Interviewer: The target is a bacterial enoyl-CoA hydratase, with this sequence: MSGPVRIDRRGDVVVWTLDNPATRNAISDPETITALEDAIAEADHDLGVRVAILTAAGPAFSSGGNIKDMRDRTGMFGGSPAELYRNYRHGIQRIPKALYYCEVPTIAAVNGPAVGAGCDVAMMCDIRIASTTATFAESFVRVGIVPGDGGAWLLSRAIGPARAAEMAYTGEPVDAATALEWGLISAVVEPELLLESAHTLATRIARQPPHALRMTKRLLRSAENHSLDGILDLSAAMQAAAHHTADHAEAVAAMLSRREPRFTGT

The starting nanobody, numbered sequentially along its chain, is: QVQLAESGGGLVQPGGSLRLSCSASGGTGRLVSMGWYRQAPGKQRELVASILNGKRGTTNYADSVKGRFTISRDNVEKRVYLEMNNLKPEDTAVYYCNARHRGERYWGQGTQVTVSS

Designer: Every structure and outcome here is a model's prediction, and none has been measured.

Interviewer: Take R56I, in the binder's CDR2. What does the arginine touch, and how does the mutant fare?

Designer: Arg56 rests against the target's Leu180. By the model, the mutant is about as likely to bind as the starting design, which remains our working design. Isoleucine keeps that contact and also reaches the target's Glu181, so the positive charge seems dispensable.

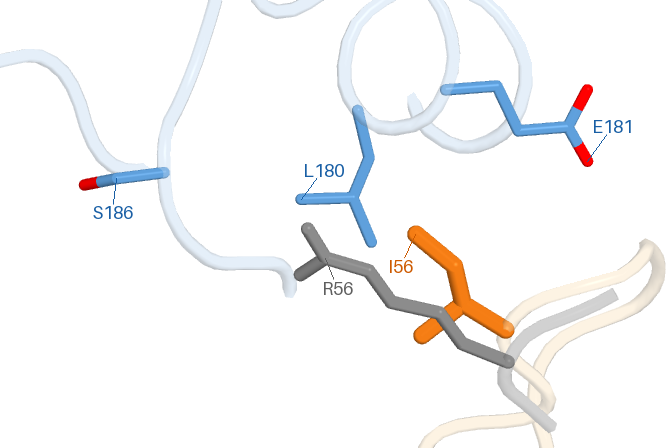
R56I beside the target's Leu180, Glu181 and Ser186, with the old side chain gray, the new one orange and target residues blue. Only one of the repeated predictions is pictured each time, with dashes for its possible hydrogen bonds; the discussion ignores those that don't recur across predictions.

Interviewer: What about S33T, in CDR1?

Designer: Ser33 hydrogen-bonds to the target's Glu190. With threonine, the model finds binding less likely, so serine stays. The mutant has no reliable docked position. Threonine keeps the hydroxyl but adds a methyl group, for which there may be little room.

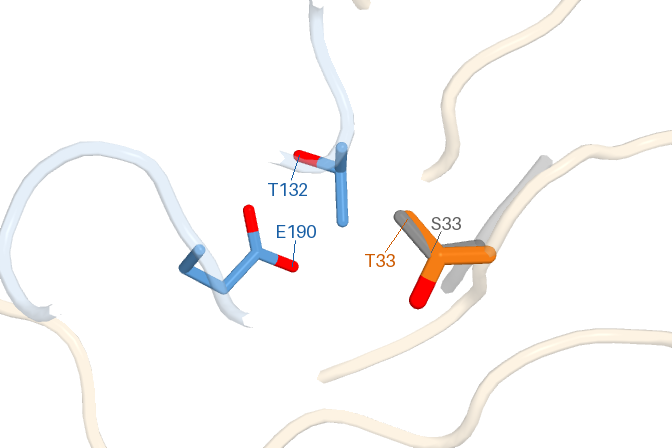
S33T with the target's Thr132 and Glu190.

Interviewer: And R30H, in the same loop?

Designer: Arg30 makes a hydrogen bond to the target's Thr178 and a salt bridge with its Glu181. The predicted chance of binding hardly moves, and the substitution is set aside. The shorter histidine makes no lasting contact, which suggests that arginine's links contribute little.

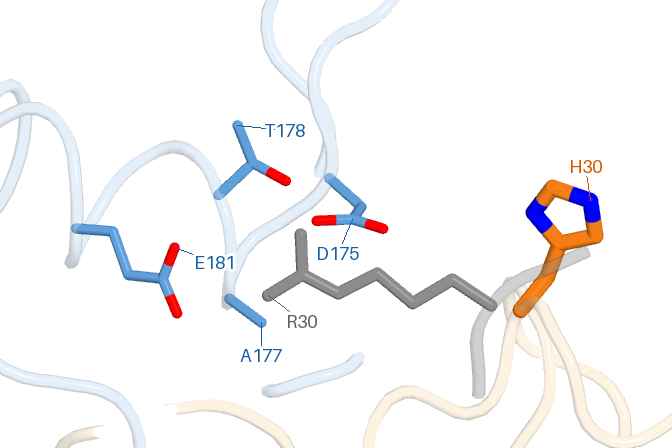
R30H near the target's Asp175, Ala177, Thr178 and Glu181.

Interviewer: S33Y puts a tyrosine where serine bonds to the target's Glu190. What happens?

Designer: This mutant is less likely to bind, by the model, and is dropped. It cannot be placed on the target with confidence. Tyrosine carries its hydroxyl beyond a large ring, probably too far out to replace serine's.

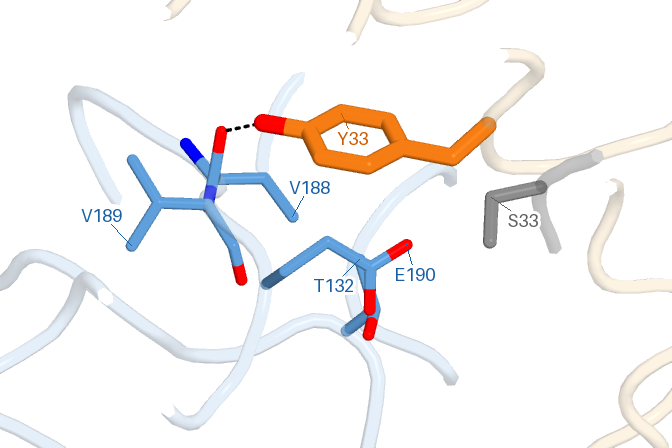
S33Y with the target's Thr132, Val188, Val189 and Glu190.

Interviewer: How does S50T do, in CDR2?

Designer: Ser50 also hydrogen-bonds to the target's Glu190, and lies against it. Threonine makes binding less likely in the model, so we keep serine. No dependable arrangement of the complex emerges. Possibly even one extra methyl crowds the glutamate.

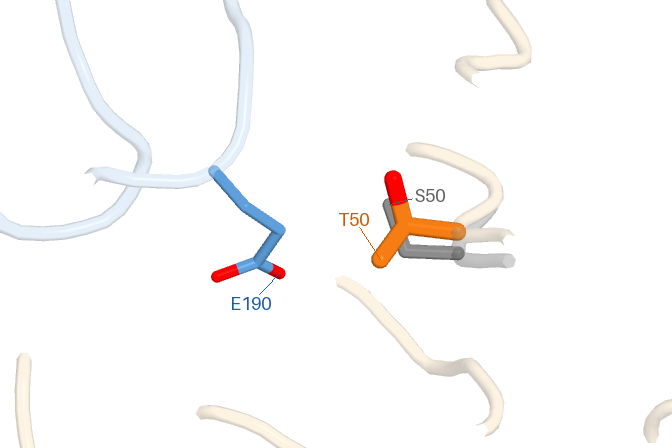
S50T beside the target's Glu190.

Interviewer: Further along CDR2, what does L52Y do?

Designer: Leu52 sits on the target's Ala177 and Val188, a small hydrophobic patch. The model rates the mutant less likely to bind, and it goes no further. Its docking is uncertain, but I suspect a rigid ring with a polar tip fits that patch poorly.

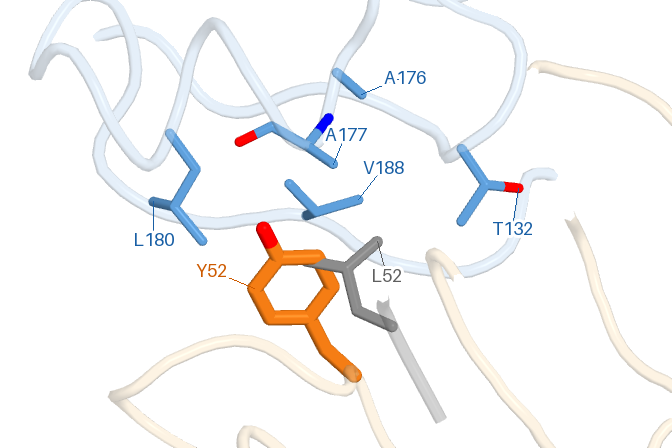
L52Y among the target's Thr132, Ala176, Ala177, Leu180 and Val188.

Interviewer: And L52I, replacing that same leucine on the target's Ala177 and Val188?

Designer: By the model, it is far more likely to bind, and it becomes the working design. Ile52 presses on Val188, while the Ala177 contact drops out, as does a backbone hydrogen bond between the binder's Lys55 and the target's Glu181. Those contacts don't explain the gain. Isoleucine is the same size as leucine but branches nearer the backbone, so it may fit better or steady the strand.

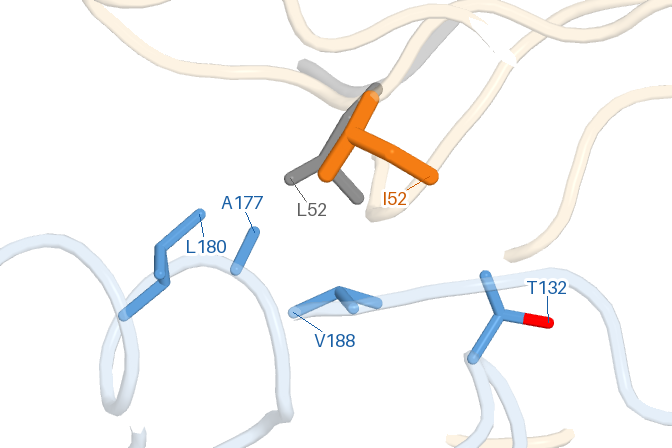
L52I with the target's Thr132, Ala177, Leu180 and Val188.

Interviewer: With Ile52 in place, what about N53S next door?

Designer: Asn53 only grazes the target's Ala177. The mutant is about equally likely to bind, by the model, and isn't adopted. Serine brushes the target's Ala177 and Glu181, so neither small polar residue appears to do much here.

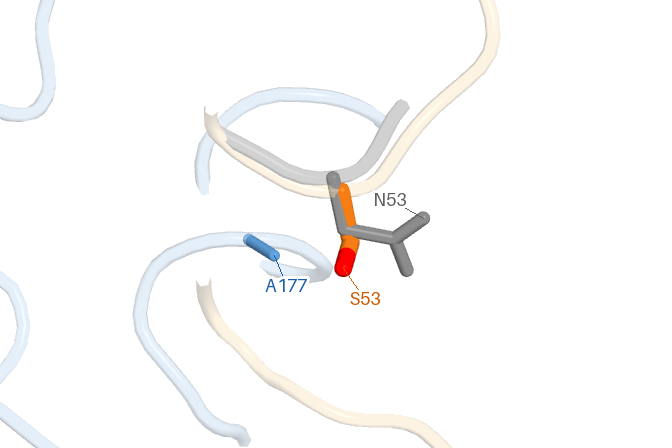
N53S near the target's Ala177.

Interviewer: How does S33T behave now that the design carries Ile52?

Designer: Ser33 still bonds to the target's Glu190, and replacing it again leaves the binder less likely to bind in the model. Serine stays. This time the contacts can be read: threonine keeps the hydrogen bond and leans on the target's Thr132. Keeping the bond is apparently not enough, perhaps because the methyl strains a close fit.

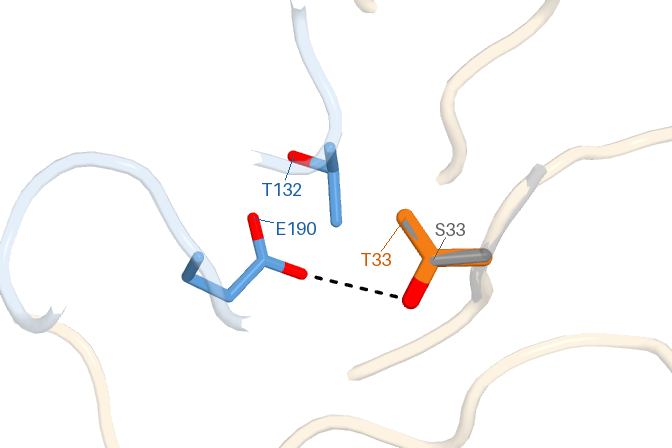
S33T in the Ile52 design, with the target's Thr132 and Glu190.

Interviewer: S33R offers a positive charge in place of that hydrogen bond to the target's Glu190. What comes of it?

Designer: Binding becomes far less likely, the model says, and arginine is rejected. No trustworthy complex is predicted. A salt bridge needs room as well as opposite charges, and all the replacements tried here are larger than serine, so size is the likely obstacle.

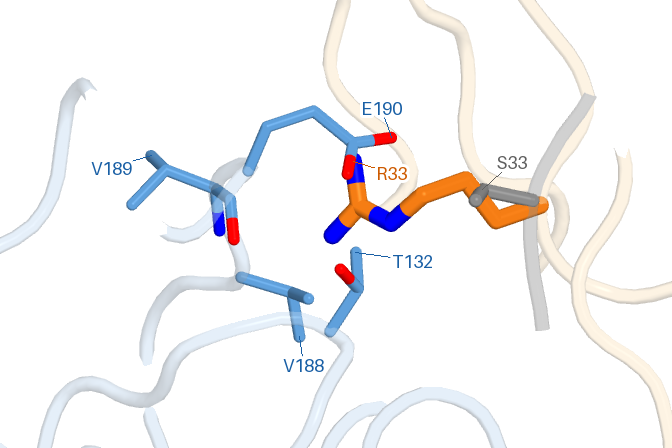
S33R laid onto the earlier design's pose, with the target's Thr132, Val188, Val189 and Glu190.

Interviewer: What does G54S do in CDR2?

Designer: Gly54 makes only glancing contact with the target's Glu181. The model sees essentially the same likelihood of binding, so glycine remains. Serine settles against Glu181, the binder's Lys55 regains its backbone bond to that residue, and its Arg100 meets the target's Pro191. These additions seem to count for little.

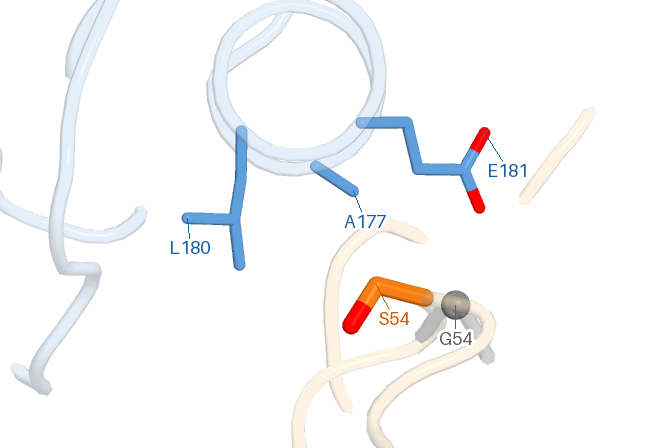
G54S with the target's Ala177, Leu180 and Glu181.

Interviewer: And G29S, in CDR1?

Designer: Gly29 has no lasting contact with the target. The mutant is more likely to bind, by the model, so Ser29 joins Ile52 in the working design. Serine makes no stable contact either, but in CDR3, Arg100 now touches the target's Pro191 and Arg102 its Thr135. Replacing a flexible glycine may steady the loops. That is uncertain, and the Pro191 contact also appears with G54S without a gain.

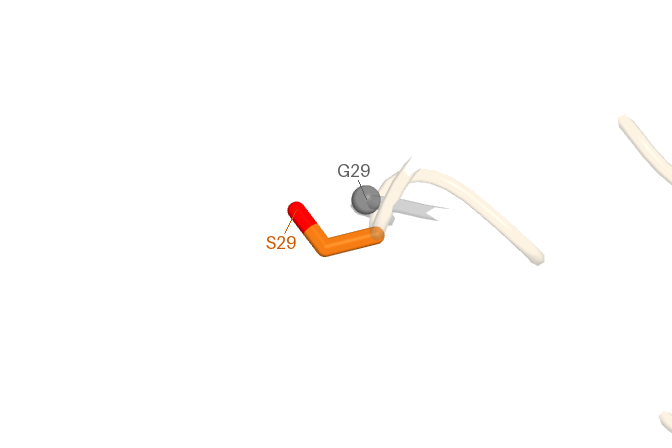
G29S, with no target residue close enough to be drawn.

Interviewer: S50F replaces the serine that bonds to and lies against the target's Glu190. What is the result?

Designer: The model makes this mutant far less likely to bind, and it is discarded. Phenylalanine lies on the target's Val189 and Glu190 but cannot supply serine's hydrogen bond. The binder's Asn60 loses its hold on the target's Val189, Leu193 and Glu190 backbone. The binder's Tyr37 gains a hydrogen bond to Glu190 and its Arg105 a salt bridge, apparently without compensating. As with threonine, added bulk probably disturbs the fit.

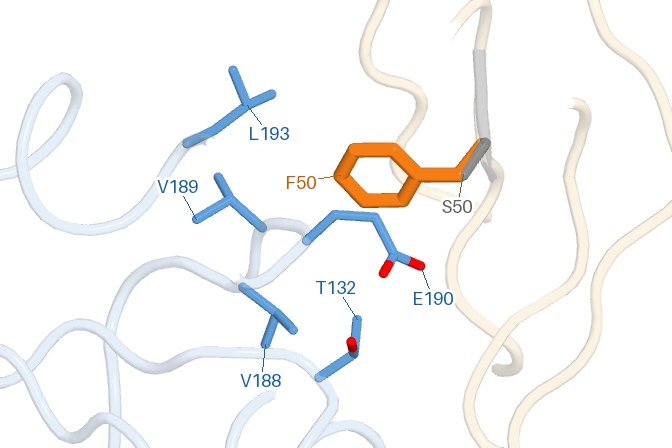
S50F with the target's Thr132, Val188, Val189, Glu190 and Leu193.

Interviewer: What happens with G103Q, in CDR3?

Designer: Gly103 has no consistent contact with the target. Glutamine makes the binder more likely to bind, by the model, and enters the working design alongside Ser29 and Ile52. It hydrogen-bonds to the backbone of the target's Pro59 and Thr133 and rests against Thr133, while the binder's Arg102 gains contact with the target's Pro173. Its long side chain and amide tip probably help by reaching backbone groups that glycine leaves unused.

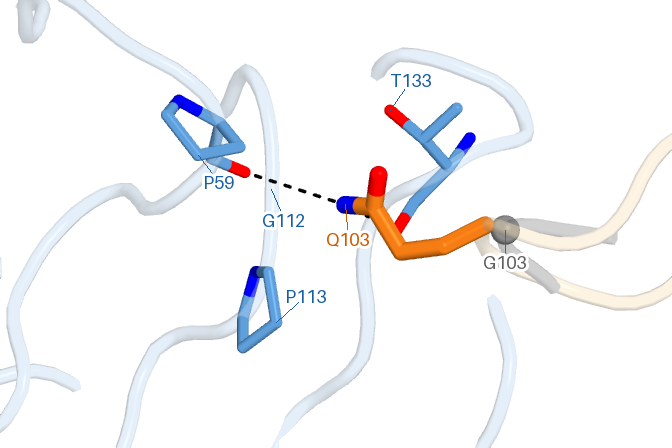
G103Q with the target's Pro59, Gly112, Pro113 and Thr133.

Interviewer: And R105Q, also in CDR3?

Designer: Arg105 forms a salt bridge with the target's Glu192. The mutant is neither clearly more nor less likely to bind, by the model, so arginine stays. Glutamine makes no persistent contact, implying that the bridge matters little. Charge pairs exposed to water often contribute only modestly.

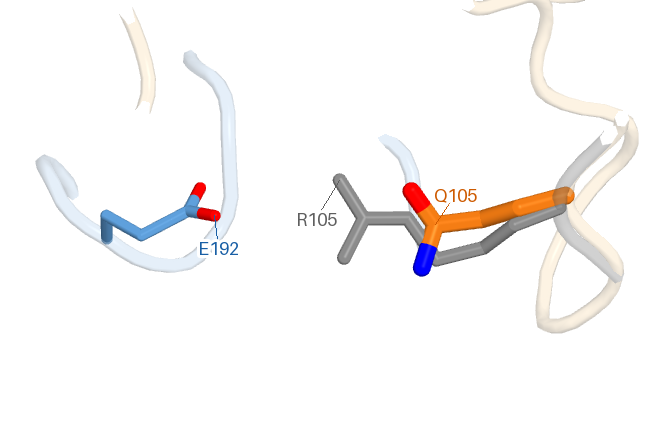
R105Q beside the target's Glu192.

Interviewer: What about R56K, back in CDR2?

Designer: Arg56 still lies against the target's Leu180. Lysine leaves the modelled likelihood of binding much the same and isn't carried forward. It has no regular contact with the target, and the binder's Asp63 no longer sits close to the like-charged Glu196 of the target. A loss and a relief might cancel, but with isoleucine also tolerated, the position looks simply permissive.

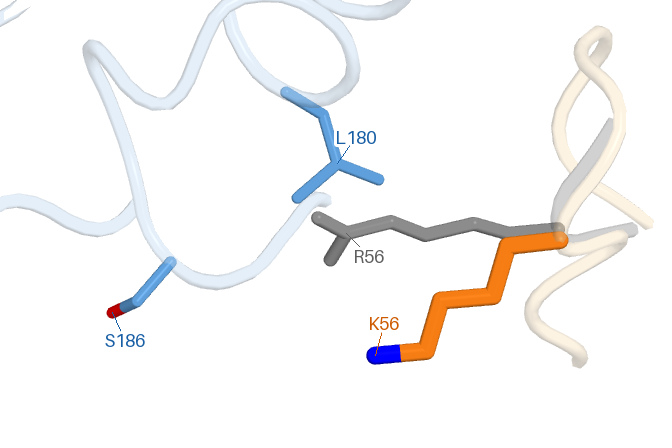
R56K near the target's Leu180 and Ser186.

Interviewer: Which design comes out best overall?

Designer: G29S/L52I/G103Q. By the model, it is far more likely to bind than the starting nanobody, and its interface is predicted with confidence. Its sequence is: QVQLAESGGGLVQPGGSLRLSCSASGGTSRLVSMGWYRQAPGKQRELVASIINGKRGTTNYADSVKGRFTISRDNVEKRVYLEMNNLKPEDTAVYYCNARHRQERYWGQGTQVTVSS

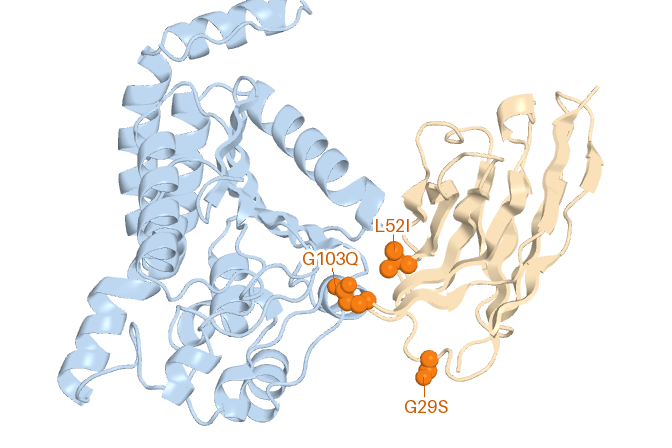
The whole final complex, with the target pale blue, the binder pale orange and the side chains that differ from the start as orange spheres.

Interviewer: So what does this target want from a binder?

Designer: The predictions favor small hydroxyl side chains around the target's Glu190. The binder's Ser33 and Ser50 both hydrogen-bond to it, while its Arg100 adds a salt bridge and its Asn60 bonds to the backbone. Nearby, binder position 52 needs a compact hydrophobic residue, with isoleucine preferred. In the final complex it covers the target's Val188 and again touches Ala177.

In CDR3, the predictions favor glutamine at 103, reaching the backbone of the target's Pro59 and Thr133. In CDR1, serine at 29 is preferred over glycine, probably for an indirect reason. The binder's Val32, Tyr37 and Leu47 also line the interface, though no mutant tests them, or Asn60 and Arg100.

Binder positions 30, 53, 54, 56 and 105 tolerate the substitutions tried, even where a salt bridge disappears. What the predictions argue against is an aromatic ring at 52, and anything bulkier than serine at 33 or 50, even threonine.